Scientist: The target is the RNA polymerase subunit sigma-24 from Microbacteriaceae: MHEFRDAAEHGDAERLASLLDPGVAVVVVAGDREHPAIRVVRGIHDALTLLMHGMAAKPGLVIDERSVNAQTGLILSRDDEPIAAMTVDFTGGLISMVWIRLRPEKLRHWNEV

The starting design is a 67-residue minibinder: SKEEELLKALSAIFPGVDAKTLKKLLSDVVKALKENKSVDLDKIFGDLKPGPSVKARLKEAIDLVFN

A model of the two together, with the target as the first chain:
Amino acid sequence: MHEFRDAAEHGDAERLASLLDPGVAVVVVAGDREHPAIRVVRGIHDALTLLMHGMAAKPGLVIDERSVNAQTGLILSRDDEPIAAMTVDFTGGLISMVWIRLRPEKLRHWNEV
Amino acid sequence: SKEEELLKALSAIFPGVDAKTLKKLLSDVVKALKENKSVDLDKIFGDLKPGPSVKARLKEAIDLVFN
């Protein structure tokens, strides 16, 4: 978890790629009941693009390690408001899934890539 | 469609499970919501032996799409 967060925050694409399983999936759960939006990207290239865009250091963005669904995860906050929660699965020591729950009003932030 | 969105999530949560099985599980979720207004994850997904984190993801995706 710490290595993943550190690589993503610092824009270290090569290091982040080394943590990802070649078959990695990133799942973004966003929207609301009227307009549900579940996005799945697969593979290291598309996963890197999404994760680096969403986690890169920006004014007012804070990333904290916290318990999420009885599992250690990350809470992303902007200007003291939570905007996303994420958990990570490992297969063979590599990240095989990143599960991201976004607040509906923050969907555009992640989709601007 | 709502079913297509949930199927995307199920495929990601259970990557080794074939599409026919995933579609059956989706159908069972829809039936449970119509009949009971709720989903029993252990009853529907129990054969896949989901842990707590998998159950939380299932609940989150189902609640987004249908609630």

Where do they meet?

Colleague: On target strands and their neighboring loops. Binder helix 1 lies against target Ile38, Val40 and Trp99, while helix 4 reaches target Val29, Asn69, Thr87, Asp89, Trp99 and Arg101. All structures and outcomes here are computed predictions, plausible but untested by experiment.

Scientist: What happens with I13L in helix 1 and R57K in helix 4?

Colleague: Predicted affinity increases, and this mutant becomes the running best. Binder Lys57 keeps arginine's hydrogen bond to target Thr87 and salt bridge with Asp89. Both new side chains still rest on target Trp99 and now also reach Met97. That extra nonpolar contact may help, though neither swap can be credited alone.

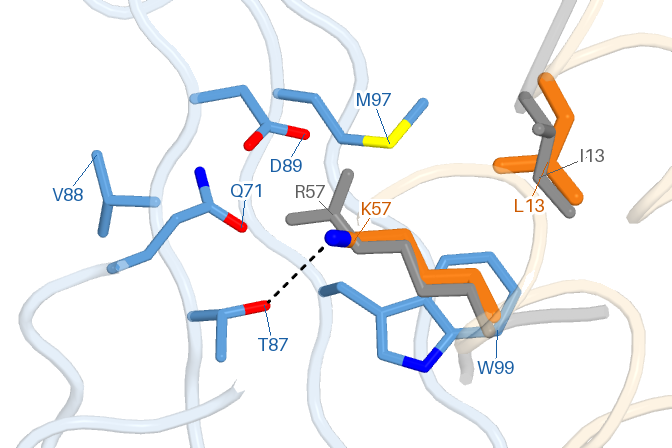
R57K and I13L near target Asp89, Met97 and Trp99, with old side chains gray, new ones orange and target residues blue. Dashes in these pictures mark polar contacts in a single prediction; the discussion ignores those that don't recur across predictions.

Scientist: How about adding E5I, A12K, A56Q and E60R?

Colleague: Predicted binding is much weaker, with no reliable placement of the binder. Binder Glu60 had hydrogen-bonded to target Trp99 beside Arg101, so arginine there might be repelled. Replacing the small alanines near target Val40 and Asn69 could also cause crowding.

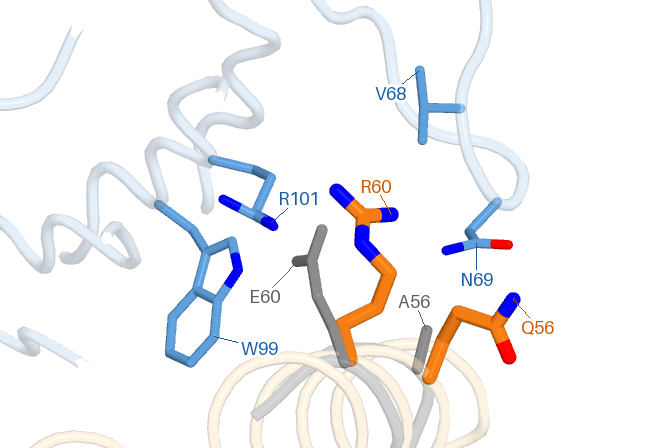
E60R and A56Q overlaid on the earlier pose, near target Asn69, Trp99 and Arg101.

Scientist: And E5I, K8D, L13F and K57Q?

Colleague: The calculation strongly disfavors them and leaves the binding arrangement uncertain. Neutral glutamine cannot replace binder Lys57's salt bridge with target Asp89, but the other swaps alter residues touching target Ile38, Met97 and Trp99, so the cause is unresolved.

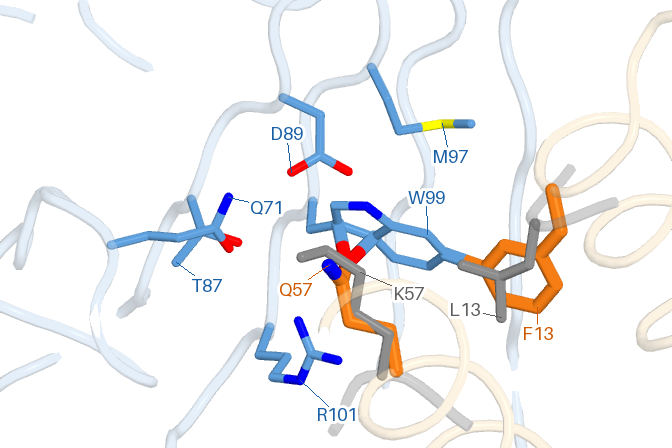
K57Q and L13F with target Thr87, Asp89, Met97 and Trp99.

Scientist: What do K2R, E4K, K37G and L64V do?

Colleague: Predicted binding is stronger, making this the running best. In helix 4, the shorter binder Val64 stays on target Val29 and trades Asp32 and Pro36 for Arg101, perhaps a better fit. Binder Arg2 keeps the hydrogen bond to target Arg33's backbone but leaves Pro36. Binder positions 4 and 37 have no lasting target contact before or after. No single swap is isolated here.

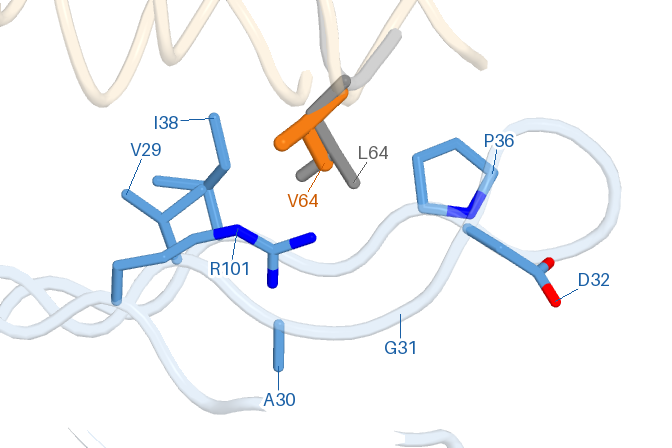
L64V among target Val29, Asp32, Pro36 and Arg101.

Scientist: Suppose that design takes L6S, K8R, L13A and V64L.

Colleague: Predicted affinity decreases sharply, and no dependable complex emerges. Alanine removes most of the side chain that binder Leu13 lays on target Met97 and Trp99, while serine makes binder position 6 polar. Either loss of nonpolar surface could contribute.

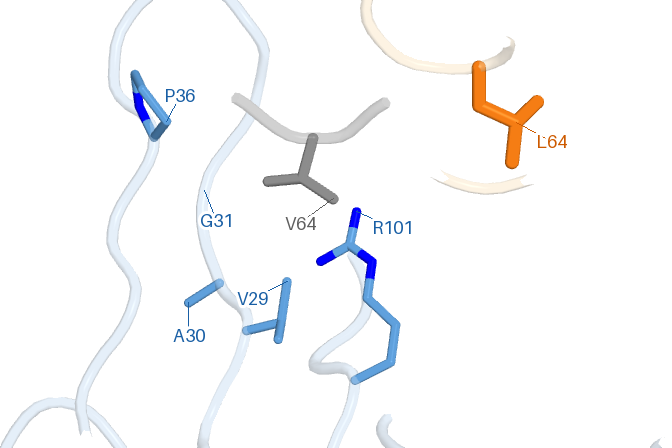
V64L overlaid on the earlier pose, near target Val29, Pro36 and Arg101.

Scientist: What about R2N, L6F, A56V and K57L?

Colleague: This mutant is disfavored by the calculation. Binder Leu57 still touches target Trp99 but loses Thr87, Asp89 and Met97, and binder Ser53 loses its hydrogen bond to target Gln71. Binder Asn2 and Val56 preserve contact with target Arg33 and Asn69, respectively, while binder Phe6 has no consistent partner. The missing polar links are a plausible cause.

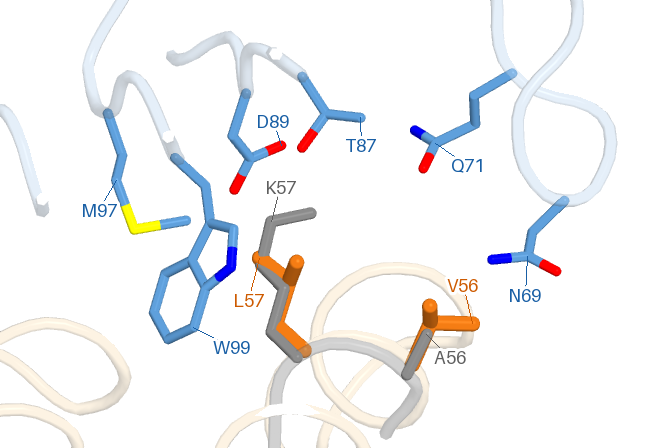
K57L and A56V beside target Asn69, Thr87, Asp89 and Trp99.

Scientist: And E60K alone, in helix 4?

Colleague: Predicted binding is far weaker. Binder Glu60's hydrogen bond to target Trp99 disappears, and lysine puts a positive charge close to target Arg101. Binder Val64 also loses contact with that arginine. This spot appears to suit an acid, which can accept a hydrogen bond from tryptophan and complement arginine's charge.

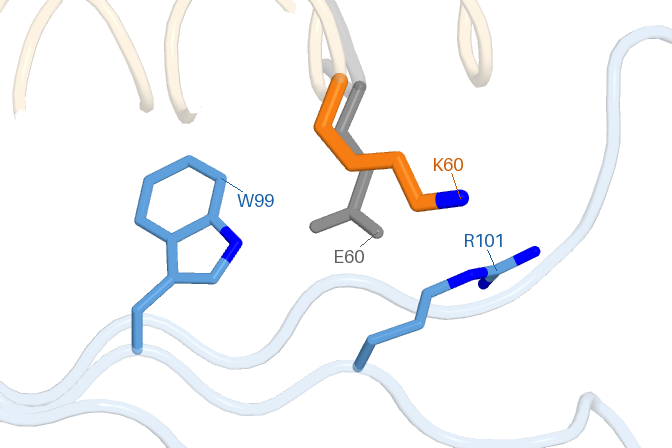
E60K beside target Trp99 and Arg101.

Scientist: How does the mutant with S11D, L13K, A61P and N67D fare?

Colleague: It is heavily disfavored by the calculation, and its new contacts cannot be assigned. Binder Leu13 and Ala61 had both rested on target Trp99. Lysine would bring charge into that nonpolar patch, and proline could distort helix 4, so there is more than one suspect.

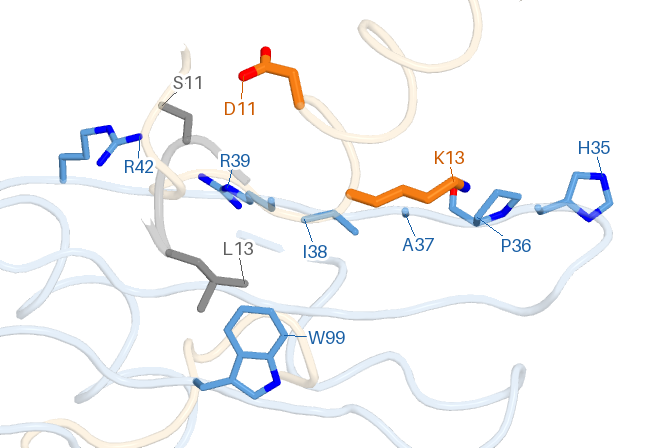
L13K and S11D overlaid on the earlier pose, near target Ile38, Arg42 and Trp99.

Scientist: What follows from E5Y, L13F, V65W and N67D?

Colleague: A large decrease in predicted affinity. Binder Tyr5 and Trp65 both spread over target Pro36 and Ile38, and binder Phe13 keeps leucine's partners. However, hydrogen bonds to target Ile38 and Arg33 vanish, and binder Arg2 now sits near the like charge of target Arg33. The bulky rings may displace the binder even as they add contacts.

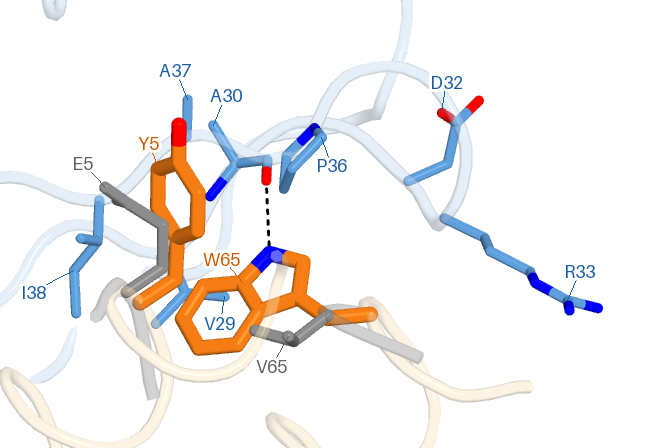
V65W and E5Y with target Val29, Arg33, Pro36 and Ile38.

Scientist: What does V64E do by itself?

Colleague: Predicted binding is weaker. Binder Glu64 keeps valine's contact with target Val29 and gains a hydrogen bond to the Gly31 backbone. Both it and binder Glu60 form salt bridges with target Arg101. These contacts don't explain the decline, though stripping water from a partly buried charge might cost more than they repay.

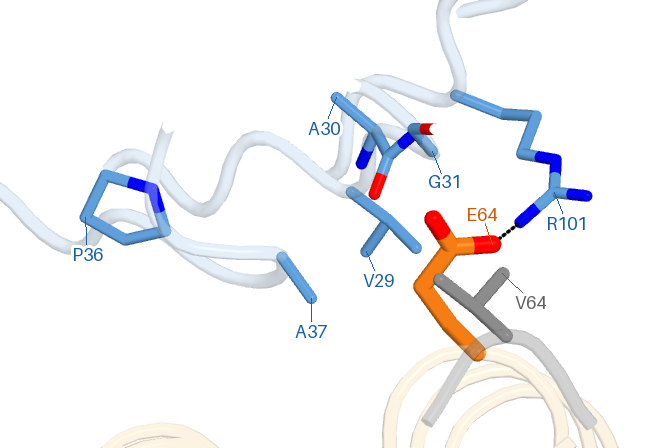
V64E among target Val29, Gly31, Ala37 and Arg101.

Scientist: And R2K, restoring the starting residue in helix 1?

Colleague: Predicted affinity is essentially unchanged, so binder Arg2 stays. Either residue hydrogen-bonds to the backbone of target Arg33. This suggests that K2R contributed little to the earlier gain.

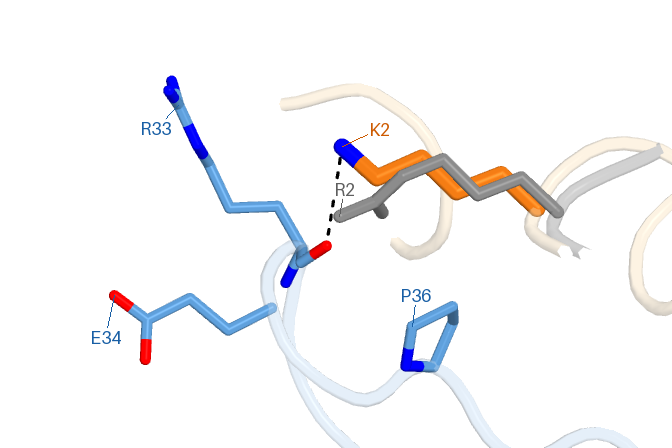
R2K near target Arg33, Glu34 and Pro36.

Scientist: What about L13V?

Colleague: The calculation has no clear preference, and binder Leu13 is retained. Valine touches target Met97 and Trp99 as leucine does, so a smaller branched side chain seems sufficient. Binder Lys57 loses its hydrogen bond to target Thr87 without an evident penalty.

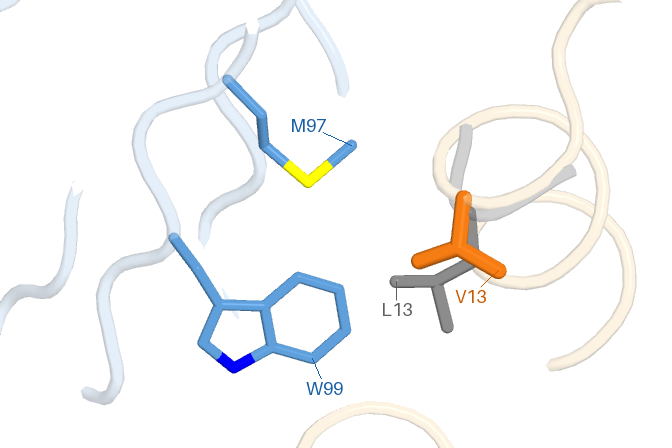
L13V against target Met97 and Trp99.

Scientist: And S11Q, also in helix 1?

Colleague: Predicted binding stays about the same, and the swap is not kept. Binder Ser11 hydrogen-bonds to target Arg42, whereas glutamine only grazes it. The bond from binder Lys57 to target Thr87 goes too, so neither appears essential.

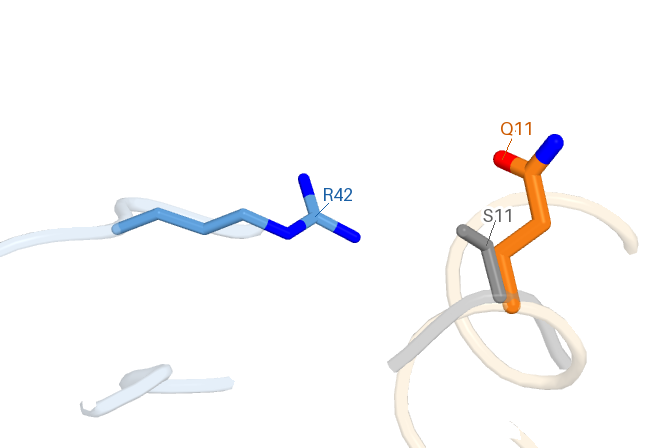
S11Q beside target Arg42.

Scientist: How do R2E and K57Y fare together?

Colleague: Predicted affinity decreases greatly. Binder Tyr57 keeps a hydrogen bond to target Thr87 and contact with Trp99, but loses Met97 and the Asp89 salt bridge. Binder Glu2 gives up the bond to target Arg33's backbone. Losing the charge at binder position 57 may matter, though the swaps cannot be separated.

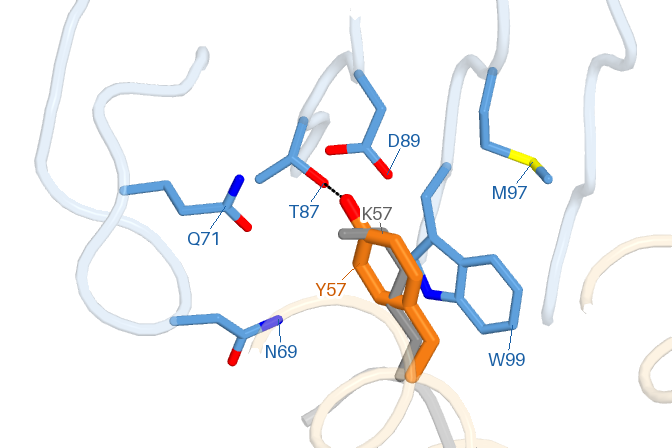
K57Y with target Thr87, Asp89, Met97 and Trp99.

Scientist: What of L13F, K57Q, A61V and V64I?

Colleague: They are strongly disfavored by the calculation, which finds no trustworthy bound arrangement. Larger side chains at binder positions 13, 61 and 64 might crowd target Trp99 and Val29, while glutamine again removes the charge facing target Asp89.

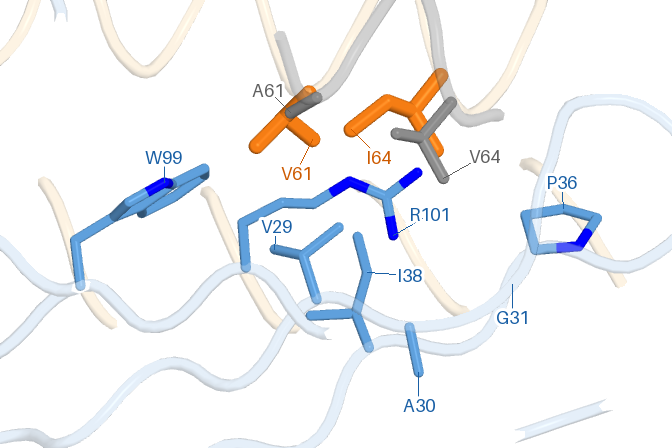
V64I and A61V near target Val29, Trp99 and Arg101.

Scientist: What happens with just L6E, in helix 1?

Colleague: Predicted binding becomes much weaker, and the binder has no well-defined position. Binder Leu6 only brushes target Ile38, so direct contact hardly explains this. The leucine may instead support the binder's own fold, where a charge would be poorly tolerated.

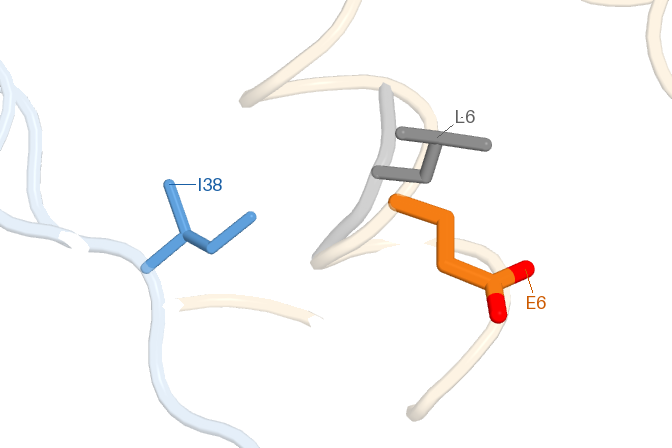
L6E overlaid on the earlier pose, beside target Ile38.

Scientist: And its neighbor, E5I, on its own?

Colleague: Predicted affinity holds roughly level, so binder Glu5 remains. Isoleucine exchanges the hydrogen bond to target Ile38's backbone for nonpolar contact with Pro36 and Ile38. Binder Lys8 lets go of target Ile38, while binder Val64 gains target Pro36. Packing may compensate for the lost bonds, and E5I alone probably doesn't explain the earlier mutants containing it.

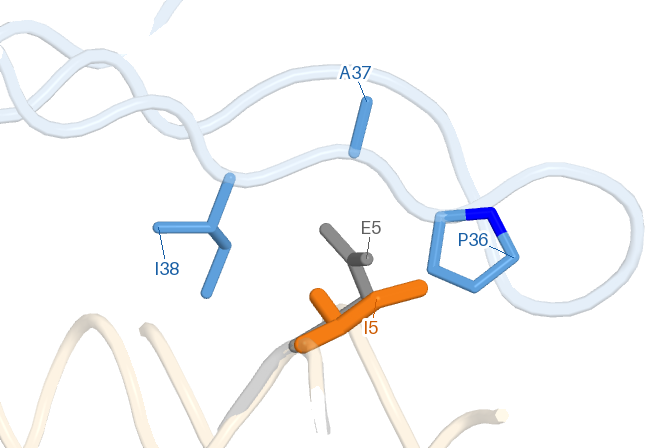
E5I alongside target Pro36, Ala37 and Ile38.

Scientist: What does L26A do, in helix 2?

Colleague: Predicted affinity increases, and the mutant becomes the running best. Neither leucine nor alanine there makes lasting contact with the target. Elsewhere, binder Glu5 and Ser53 gain hydrogen bonds to the backbones of target Ala37 and Asn69, respectively, and binder Lys57 also reaches that asparagine. Binder Arg2 loses its bond to target Arg33, and binder Ala12 leaves target Val40. The effect is presumably indirect, perhaps a shift in how the helices settle.

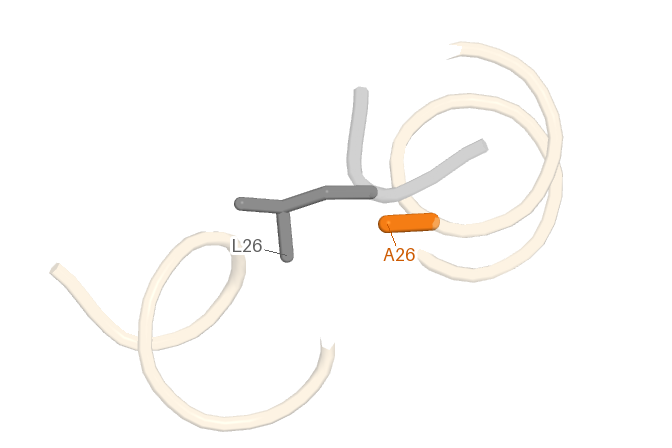
L26A, with no target residue close enough to be drawn.

Scientist: Which design is best overall?

Colleague: The one carrying K2R, E4K, I13L, L26A, K37G, R57K and L64V. Its predicted binding is far stronger than the starting design's, and its interface is modelled with confidence.

Its sequence is: SREKELLKALSALFPGVDAKTLKKLASDVVKALKENGSVDLDKIFGDLKPGPSVKAKLKEAIDVVFN

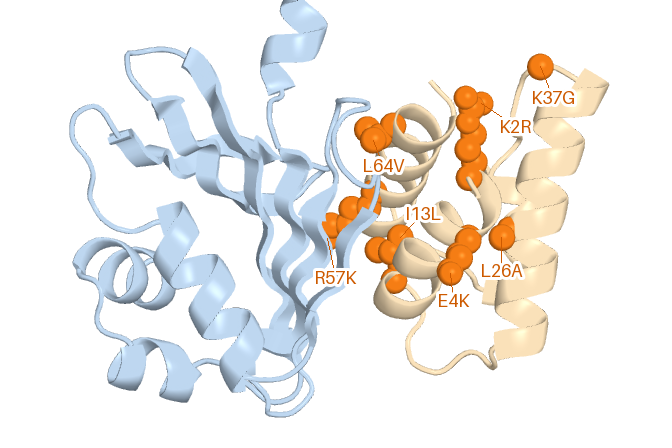
The final complex, with the target pale blue, the binder pale orange and side chains that differ from the start as orange spheres.

Scientist: So what does this target want from a binder?

Colleague: The predictions favor compact nonpolar side chains flanked by matched charges. Around target Met97 and Trp99, binder position 13 takes leucine or valine, with binder Ala61 also against the tryptophan. At binder position 64, valine is favored over glutamate beside target Val29.

The clearest charge preference is for binder Glu60 over lysine, next to target Trp99 and Arg101. Binder Lys57 facing target Asp89 also appears favored, although its charge is only ever removed alongside other swaps. Along target Ile38 and the nearby loop, helix 1 is more flexible in its needs: position 5 accepts glutamate or isoleucine, and position 2 lysine or arginine.

The predictions argue against a positive charge at binder position 60 and acids at positions 6 and 64. More tentatively, they disfavor several bulky swaps together, proline within helix 4, and alanine or lysine at binder position 13.